A lone tryptophan stands among many aspartates at a mostly helical site on the target, a DUF86 domain-containing protein from Victivallales. The binder is an antibody Fv. Its structures and binding effects, however plausible, are computed rather than measured.

Target sequence: MNPDINRLEHILKSISRVEETLTVSYDEFICNQDKKDIVFANFAMIGEAAARISDDLQKAHPDVSWKRSIAMRNVLVHNYMAVDYSIVWDTAMDDLPVLKKQIQKILEEISEK

Starting design: VH: QVQLQESGPGLVKPSETLSLTCTVSGFSVSDRTFHWVRQAPGKGLEWLGVIYTNGKAYYNTPFTSRLTISVDTSKNQFSLKLSSVTAADTAVYYCARMYERVLDHWGQGTLVTVSS VL: EIVLTQSPDFQSVTPKEKVTITCRASQSVIVFLHWYQQKPDQSPKLLIKHTDELVSGIPSRFSGSGSGTDFTLTINSLEAEDAATYYCQQTEELPYTFGQGTKLEIK

Here is the predicted structure of the unmutated complex.
Amino acid sequence: MNPDINRLEHILKSISRVEETLTVSYDEFICNQDKKDIVFANFAMIGEAAARISDDLQKAHPDVSWKRSIAMRNVLVHNYMAVDYSIVWDTAMDDLPVLKKQIQKILEEISEK
Amino acid sequence: QVQLQESGPGLVKPSETLSLTCTVSGFSVSDRTFHWVRQAPGKGLEWLGVIYTNGKAYYNTPFTSRLTISVDTSKNQFSLKLSSVTAADTAVYYCARMYERVLDHWGQGTLVTVSS
Amino acid sequence: EIVLTQSPDFQSVTPKEKVTITCRASQSVIVFLHWYQQKPDQSPKLLIKHTDELVSGIPSRFSGSGSGTDFTLTINSLEAEDAATYYCQQTEELPYTFGQGTKLEIK
């Protein structure tokens, strides 16, 4: 079994969970602790799963921002209470859709082999 | 539909402050980042800066001392102020929305001429 | 800051010919390279996002390719309405930057 496939699927699942949670306005998100908690946890999961992707797969796909994906937890900064959720929102709007497409493409390539 | 419209004076005197507003309709200024881009007559596009959803801005290096970008969420607008203008600041000024790291919607642009 | 250099600066072309415009970045922008079309007295119009994704409503004769530092916009079978100035833009890192532009004219 290829453990990279499991990590990629985890990233996609976590991205999808963030997207579902953020189907609201920014103002609704920023005032909703449950949504913030869900997004926080899933950013951490994306970063952890990305960090475990093999060096070989990362090198084969230089079109993916692996360094930025691994650092998803770093958007969450020093502690839970100090997180700037506006940065989290902006990251989710601008970076996650691109990462999602790239991870889907890798999984399609792997499954076709 | 998302629409952006620049407004402000078309003529500004040297050494004064250029002030523009971008009015956003069909979309909330709170939900994405918004950018200013300018184009001097016959020249290329120049990225000026961005306003983030937390109200902080980032300015292109040549403009860090003269440029202020701000947002007024109650009016669904964001604005640009460029101080100490010269003839080199004569340009068409565009506002734009970013989504997926690309400027997907642009205003129609407004020409600002700096002249005595 | 990332410098984008387009080539050529200007090209006069005959309808139905294939046109290739290049954009070279001074350092890797991964896939965050986008192409815009600007006709006289109009706002830039997004054609291609993320290197090779054709925007909805843009004719299929436009395509993008490349990665890292070397990128290409291709127009297969040029049409008269494609006369415009084309810009590449990178959004990998701040400050975001544009190429200097490529002007296409119809012969």

The prefixes H: and L: mark the antibody's heavy and light chains, and unprefixed residues belong to the target. Numbering is sequential along each chain. Each round modifies the working design, the best so far.

## Round 1: L:Glu92

The substitution L:Glu92 to Ser alters a CDR-L3 residue that holds Arg68 through a salt bridge and a backbone hydrogen bond. Predicted affinity falls sharply, and the variant has no reliable placement on the target. Serine is short and neutral, so losing the charge pair is the likely cause.

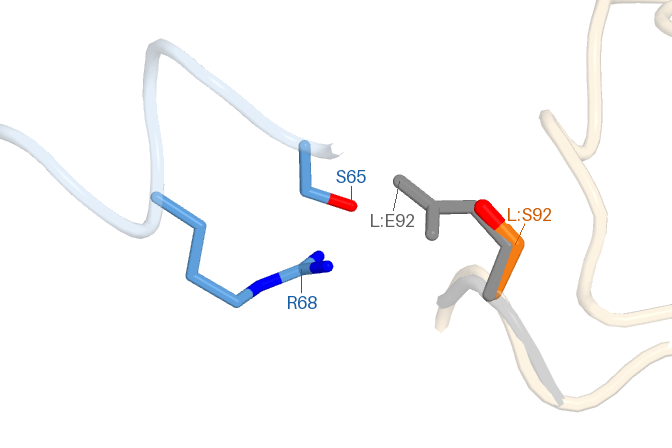
L:Glu92 to Ser is overlaid on the earlier pose near Ser65 and Arg68, with the old side chain gray, the new one orange and target residues blue. Throughout, dashed lines are the polar contacts of just the one model drawn; the text follows the consensus of the predictions, so the two can differ.

## Round 2: H:Ser30, H:Glu100, H:Arg101

This round combines H:Ser30 to Met, H:Glu100 to Arg and H:Arg101 to Asp. The serine grazes Tyr26 and Asp27, the glutamate rests on Pro97, and the arginine forms a salt bridge with Asp95. The set is expected to hurt badly. No dependable complex emerges, plausibly because H:Asp101 would face two other acids, Asp94 and Asp95.

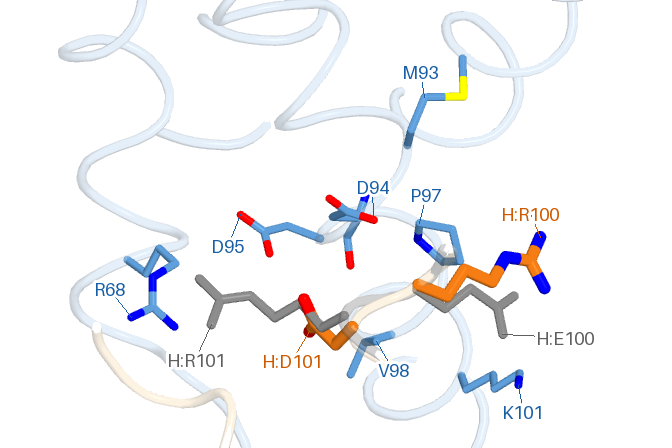
H:Glu100 to Arg and H:Arg101 to Asp are overlaid near Asp94, Asp95 and Pro97.

## Round 3: H:Ser30, H:Arg32, H:Arg101

H:Ser30 to Glu comes with H:Arg32 to Asn and H:Arg101 to Gln. The first arginine lies against Met93, and the second engages Asp94 and Asp95. Predicted affinity drops steeply, and the new contacts are uncertain. Removing two positive charges while adding a negative one probably suits this acidic surface poorly.

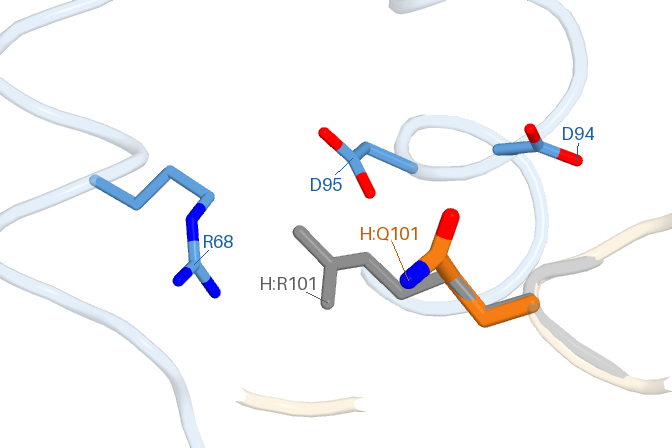
H:Arg101 to Gln is overlaid beside Arg68, Asp94 and Asp95.

## Round 4: H:Tyr52, H:Thr53, H:Glu100

The substitutions are H:Tyr52 to Ile, H:Thr53 to Asp and H:Glu100 to Trp. The tyrosine skims Asp90 and the glutamate contacts Pro97, while the threonine sits against Tyr26 and hydrogen-bonds to Asp90 and the Ser86 backbone. A large fall in predicted affinity follows, with no settled pose. Repulsion between H:Asp53 and Asp90 could contribute, as could the bulk of H:Trp100.

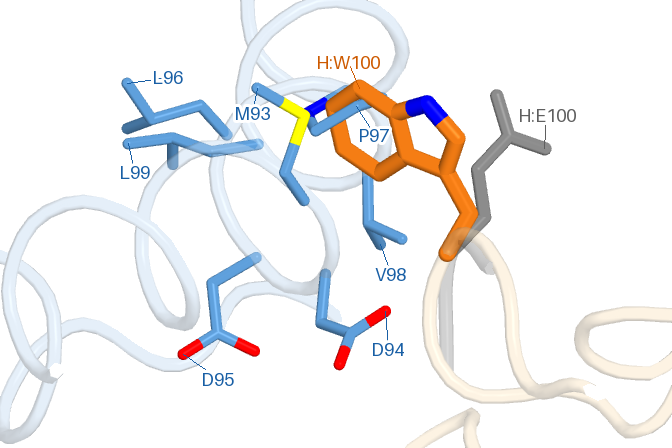
H:Glu100 to Trp is overlaid near Met93, Asp94 and Pro97.

## Round 5: H:Asp31

H:Asp31 to Tyr replaces a CDR-H1 residue whose side chain hydrogen-bonds to the Tyr26 backbone and whose own backbone bonds to Trp89. This single change is expected to hurt greatly. The variant cannot be placed with confidence, which suggests that a large ring cannot reproduce the short carboxylate's bond.

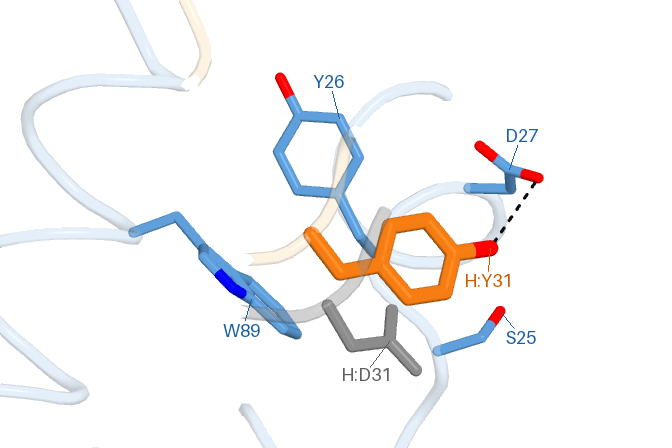
H:Asp31 to Tyr appears with Ser25, Tyr26, Asp27 and Trp89.

## Round 6: H:Ser30, H:Glu100, H:Arg101

H:Ser30 to Arg, near Tyr26 and Asp27, joins H:Glu100 to Arg and H:Arg101 to Pro. Both original CDR-H3 residues bond to Asp94 through their backbones. Predicted affinity falls far, leaving the starting sequence as the working design. The pose is unresolved, but proline lacks both a backbone NH and a charge, so it probably forfeits the bonds to Asp94 and Asp95.

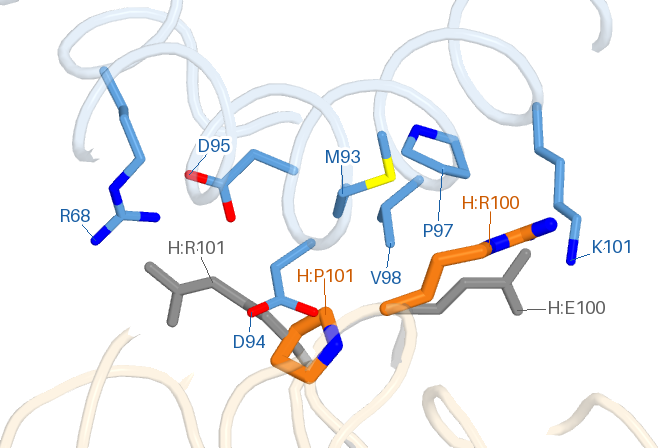
H:Glu100 to Arg and H:Arg101 to Pro are overlaid near Asp94, Asp95 and Lys101.

## Round 7: L:Ile30

L:Ile30 to Lys changes a CDR-L1 residue lying against Asp63 and Ser65. Predicted affinity rises, and the variant becomes the working design. Lysine keeps both contacts, although L:Glu92 loses its backbone hydrogen bond to Arg68. A flexible, positive side chain probably suits this polar, acidic loop better than a hydrophobic one, though no salt bridge to Asp63 appears.

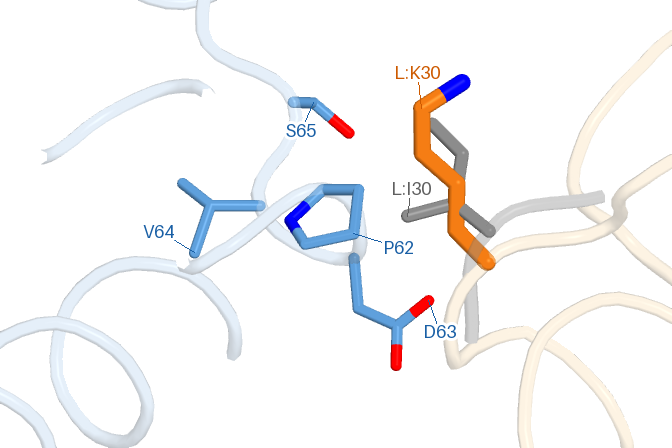
L:Ile30 to Lys is shown beside Pro62, Asp63, Val64 and Ser65.

## Round 8: H:Thr53, H:Glu100, H:Arg101

H:Thr53 to Glu, H:Glu100 to His and H:Arg101 to Tyr replace residues that engage Asp90, Pro97 and Asp95, respectively. Together they lower predicted affinity severely and yield no trustworthy pose. Likely liabilities are the new acid beside Asp90 and the missing salt bridge to Asp95.

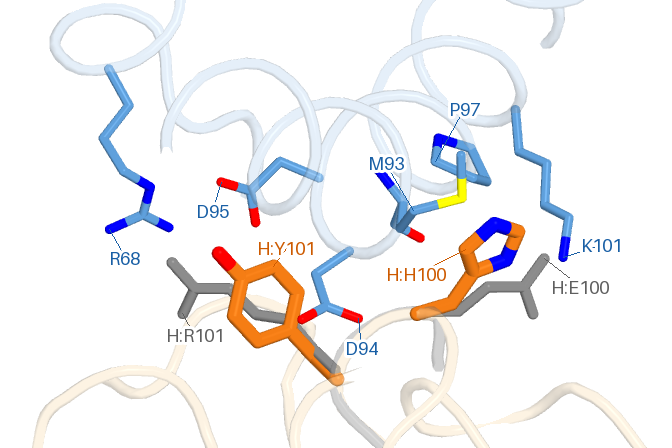
H:Glu100 to His and H:Arg101 to Tyr are overlaid near Asp94, Asp95 and Pro97.

## Round 9: H:Asp31, H:Tyr99, L:Val31

Here H:Asp31 to Glu accompanies H:Tyr99 to Arg and L:Val31 to Tyr. The original side chains meet the Tyr26 backbone, Met93 and Asp63, in that order. The combination is expected to hurt considerably, and its contacts cannot be assigned. Glutamate may be too long to preserve the Tyr26 bond, although either other substitution could be responsible.

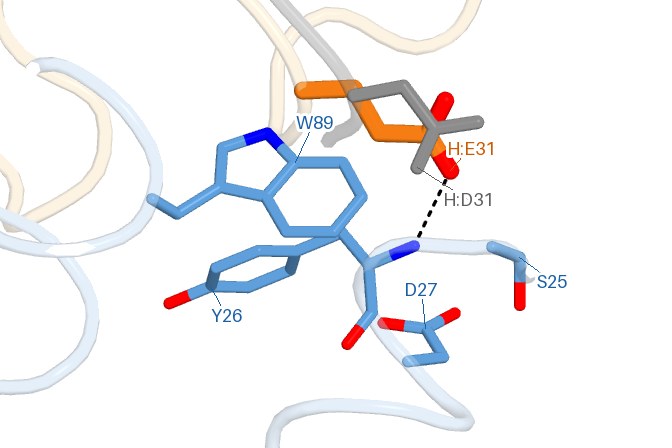
H:Asp31 to Glu appears near Tyr26 and Trp89.

## Round 10: H:Ser30, H:Tyr52, L:Glu53

H:Ser30 to Asn and H:Tyr52 to Phe alter marginal contacts near Tyr26 and Asp90, while L:Glu53 to Met replaces the salt-bridge partner of Lys101. Predicted affinity falls substantially, with no clear docking arrangement. The lost charge pair is a reasonable suspect, but its effect is not isolated.

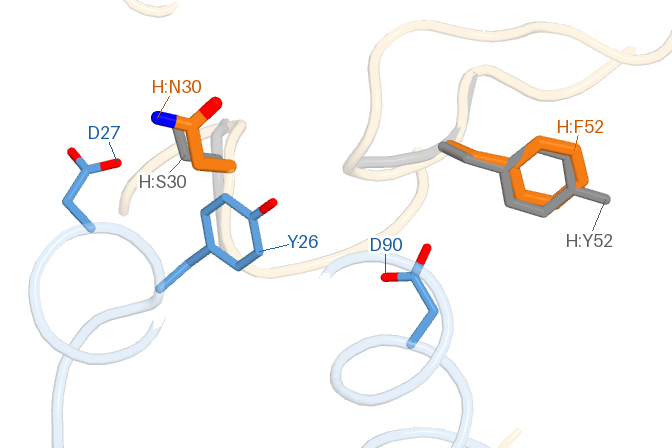
H:Tyr52 to Phe and H:Ser30 to Asn are overlaid near Tyr26, Asp27 and Asp90.

## Round 11: H:Asn54, H:Tyr99, L:Lys30

This round makes H:Asn54 to Asp, H:Tyr99 to Leu and L:Lys30 to Arg. The asparagine hydrogen-bonds to Asp84, the tyrosine contacts Met93, and the lysine lies along Asp63 and Ser65. The result is a steep fall in predicted affinity and an uncertain pose. Arginine preserves the lysine's charge, so repulsion between H:Asp54 and Asp84 may be the simpler explanation.

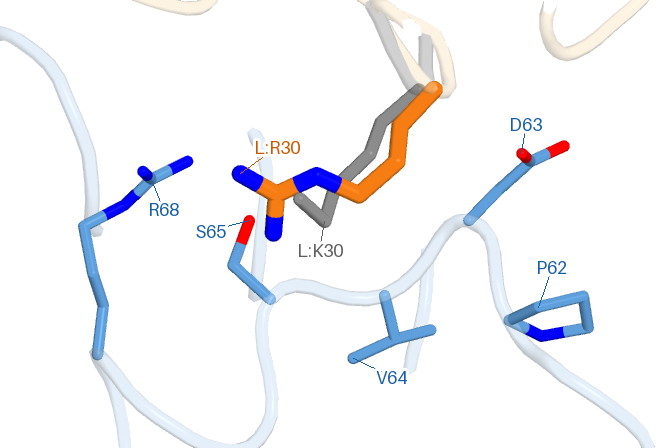
L:Lys30 to Arg is overlaid near Asp63, Ser65 and Arg68.

## Round 12: H:Tyr52, H:Thr53, H:Asn54

H:Tyr52 to Thr, H:Thr53 to Glu and H:Asn54 to Asp rewrite the CDR-H2 stretch facing Asp84, Ser86 and Asp90. They are expected to hurt severely. No convincing complex forms, perhaps because two added carboxylates confront two on the target.

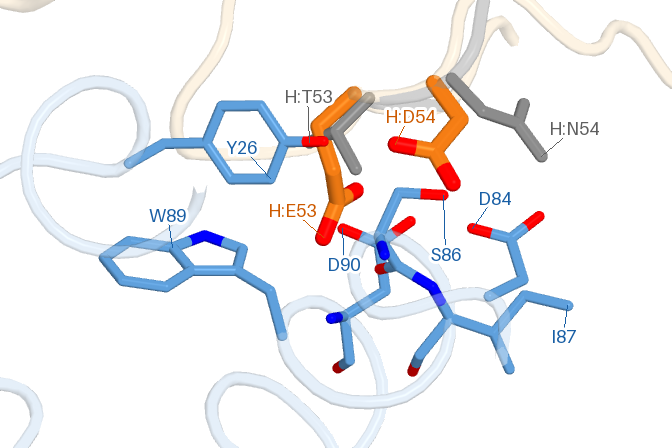
H:Thr53 to Glu and H:Asn54 to Asp are overlaid beside Asp84, Ser86 and Asp90.

## Round 13: H:Tyr99, L:Lys30, L:Tyr96

The changes are H:Tyr99 to Val at the Met93 contact, L:Lys30 to Ile beside Asp63 and Ser65, and L:Tyr96 to Phe, which has no lasting target partner. Predicted affinity drops markedly. Isoleucine keeps both loop contacts, but valine only brushes Asp94. H:Met98 also loses its packing against Asp94, and H:Glu100 its backbone bond to Met93. A loosened CDR-H3 and the missing lysine charge may both matter.

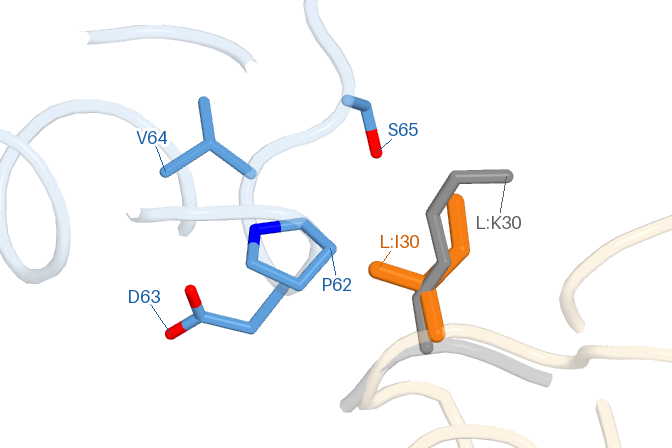
L:Lys30 to Ile appears beside Asp63 and Ser65.

## Round 14: H:Tyr52, H:Met98, L:His50

H:Tyr52 to Ser is combined with H:Met98 to Lys and L:His50 to Tyr. The old tyrosine grazes Asp90, the methionine rests on Asp94, and the histidine contacts Val98. Predicted affinity falls heavily, and there is no reliable pose to explain why. Adding a positive charge near a target acid is apparently not sufficient.

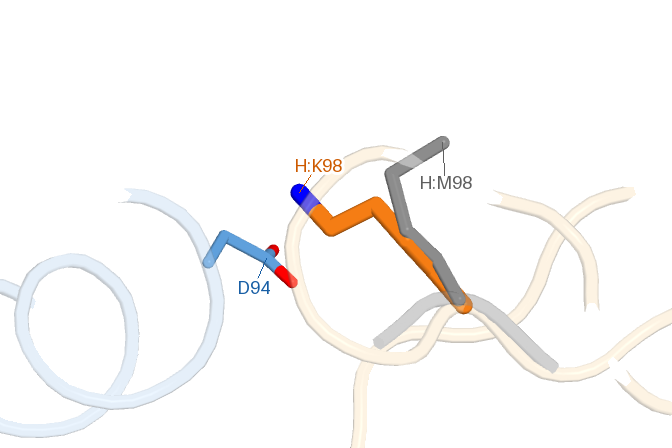
H:Met98 to Lys is overlaid beside Asp94.

## Round 15: H:Tyr52, H:Met98, H:Tyr99

H:Tyr52 to Lys, H:Met98 to Leu and H:Tyr99 to Asp alter a faint contact with Asp90 and firmer ones with Asp94 and Met93. The set is expected to help and enters the working design.

All three new residues touch the target only lightly, but their neighbors adjust. H:Ser30 settles against Tyr26, and H:Thr53 shifts its packing from Asp90 to Ser86. The H:Glu100 and H:Arg101 backbones release the Asp94 side chain, and H:Arg101 bonds to that residue's backbone instead. The gain may reflect this reseating of the loops, and no single substitution can be credited.

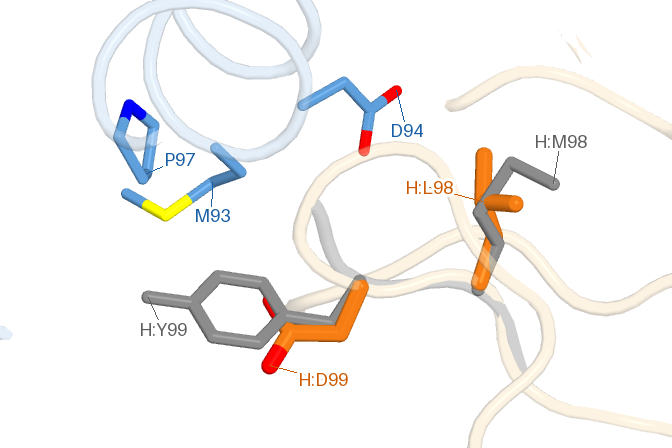
H:Tyr99 to Asp and H:Met98 to Leu appear with Met93, Asp94 and Pro97.

## Round 16: H:Phe34, H:Leu98, L:Lys30

H:Phe34 to Met, at a position without stable target contact, joins H:Leu98 to Met near Asp94 and L:Lys30 to Ile against Asp63 and Ser65. Predicted affinity falls sharply, so the working design stands. Neither methionine holds a contact, isoleucine retains only Ser65, and H:Ser30 and H:Thr53 lose their packing. Removing the lysine plausibly contributes, in line with round 7.

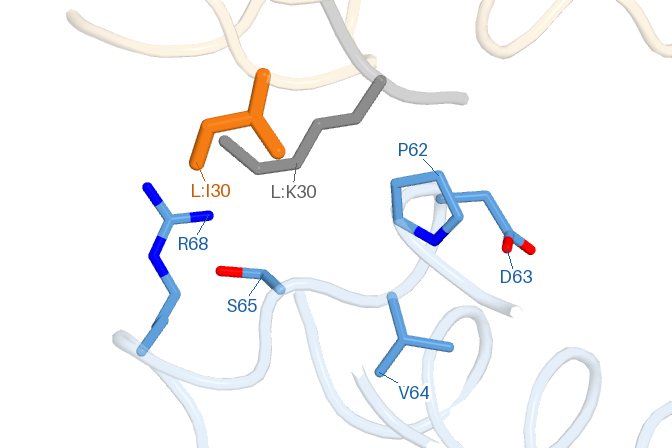
L:Lys30 to Ile is shown with Asp63, Ser65 and Arg68.

## The resulting design

The best design comes from round 15 and carries L:Ile30 to Lys, H:Tyr52 to Lys, H:Met98 to Leu and H:Tyr99 to Asp. Its interface is confidently modelled, and its predicted affinity is far above that of the start.

Final design: VH: QVQLQESGPGLVKPSETLSLTCTVSGFSVSDRTFHWVRQAPGKGLEWLGVIKTNGKAYYNTPFTSRLTISVDTSKNQFSLKLSSVTAADTAVYYCARLDERVLDHWGQGTLVTVSS VL: EIVLTQSPDFQSVTPKEKVTITCRASQSVKVFLHWYQQKPDQSPKLLIKHTDELVSGIPSRFSGSGSGTDFTLTINSLEAEDAATYYCQQTEELPYTFGQGTKLEIK

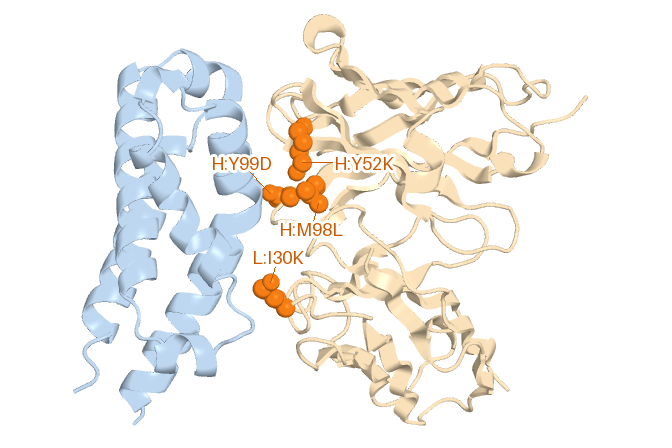
The final complex shows the target in pale blue, the binder in pale orange and the side chains that differ from the start as orange spheres.

## What the target favors

The predictions favor charges matched locally: H:Arg101 against Asp95, L:Glu92 against Arg68, L:Glu53 and H:Glu100 against Lys101, and L:Lys30 rather than isoleucine beside Asp63. Short polar residues suit the region around Tyr26, Trp89 and Asp90, where H:Asp31 and H:Thr53 supply hydrogen bonds. The rings of L:Phe32 and L:His50 cover Val98, and the long H:Arg32 side chain covers Met93. H:Lys52, H:Leu98 and H:Asp99 are favored as a set.

The predictions most directly disfavor serine in place of L:Glu92 and tyrosine in place of H:Asp31. They also argue against replacing H:Arg101 or putting acids at H:Thr53 and H:Asn54, although that evidence comes only from combined substitutions.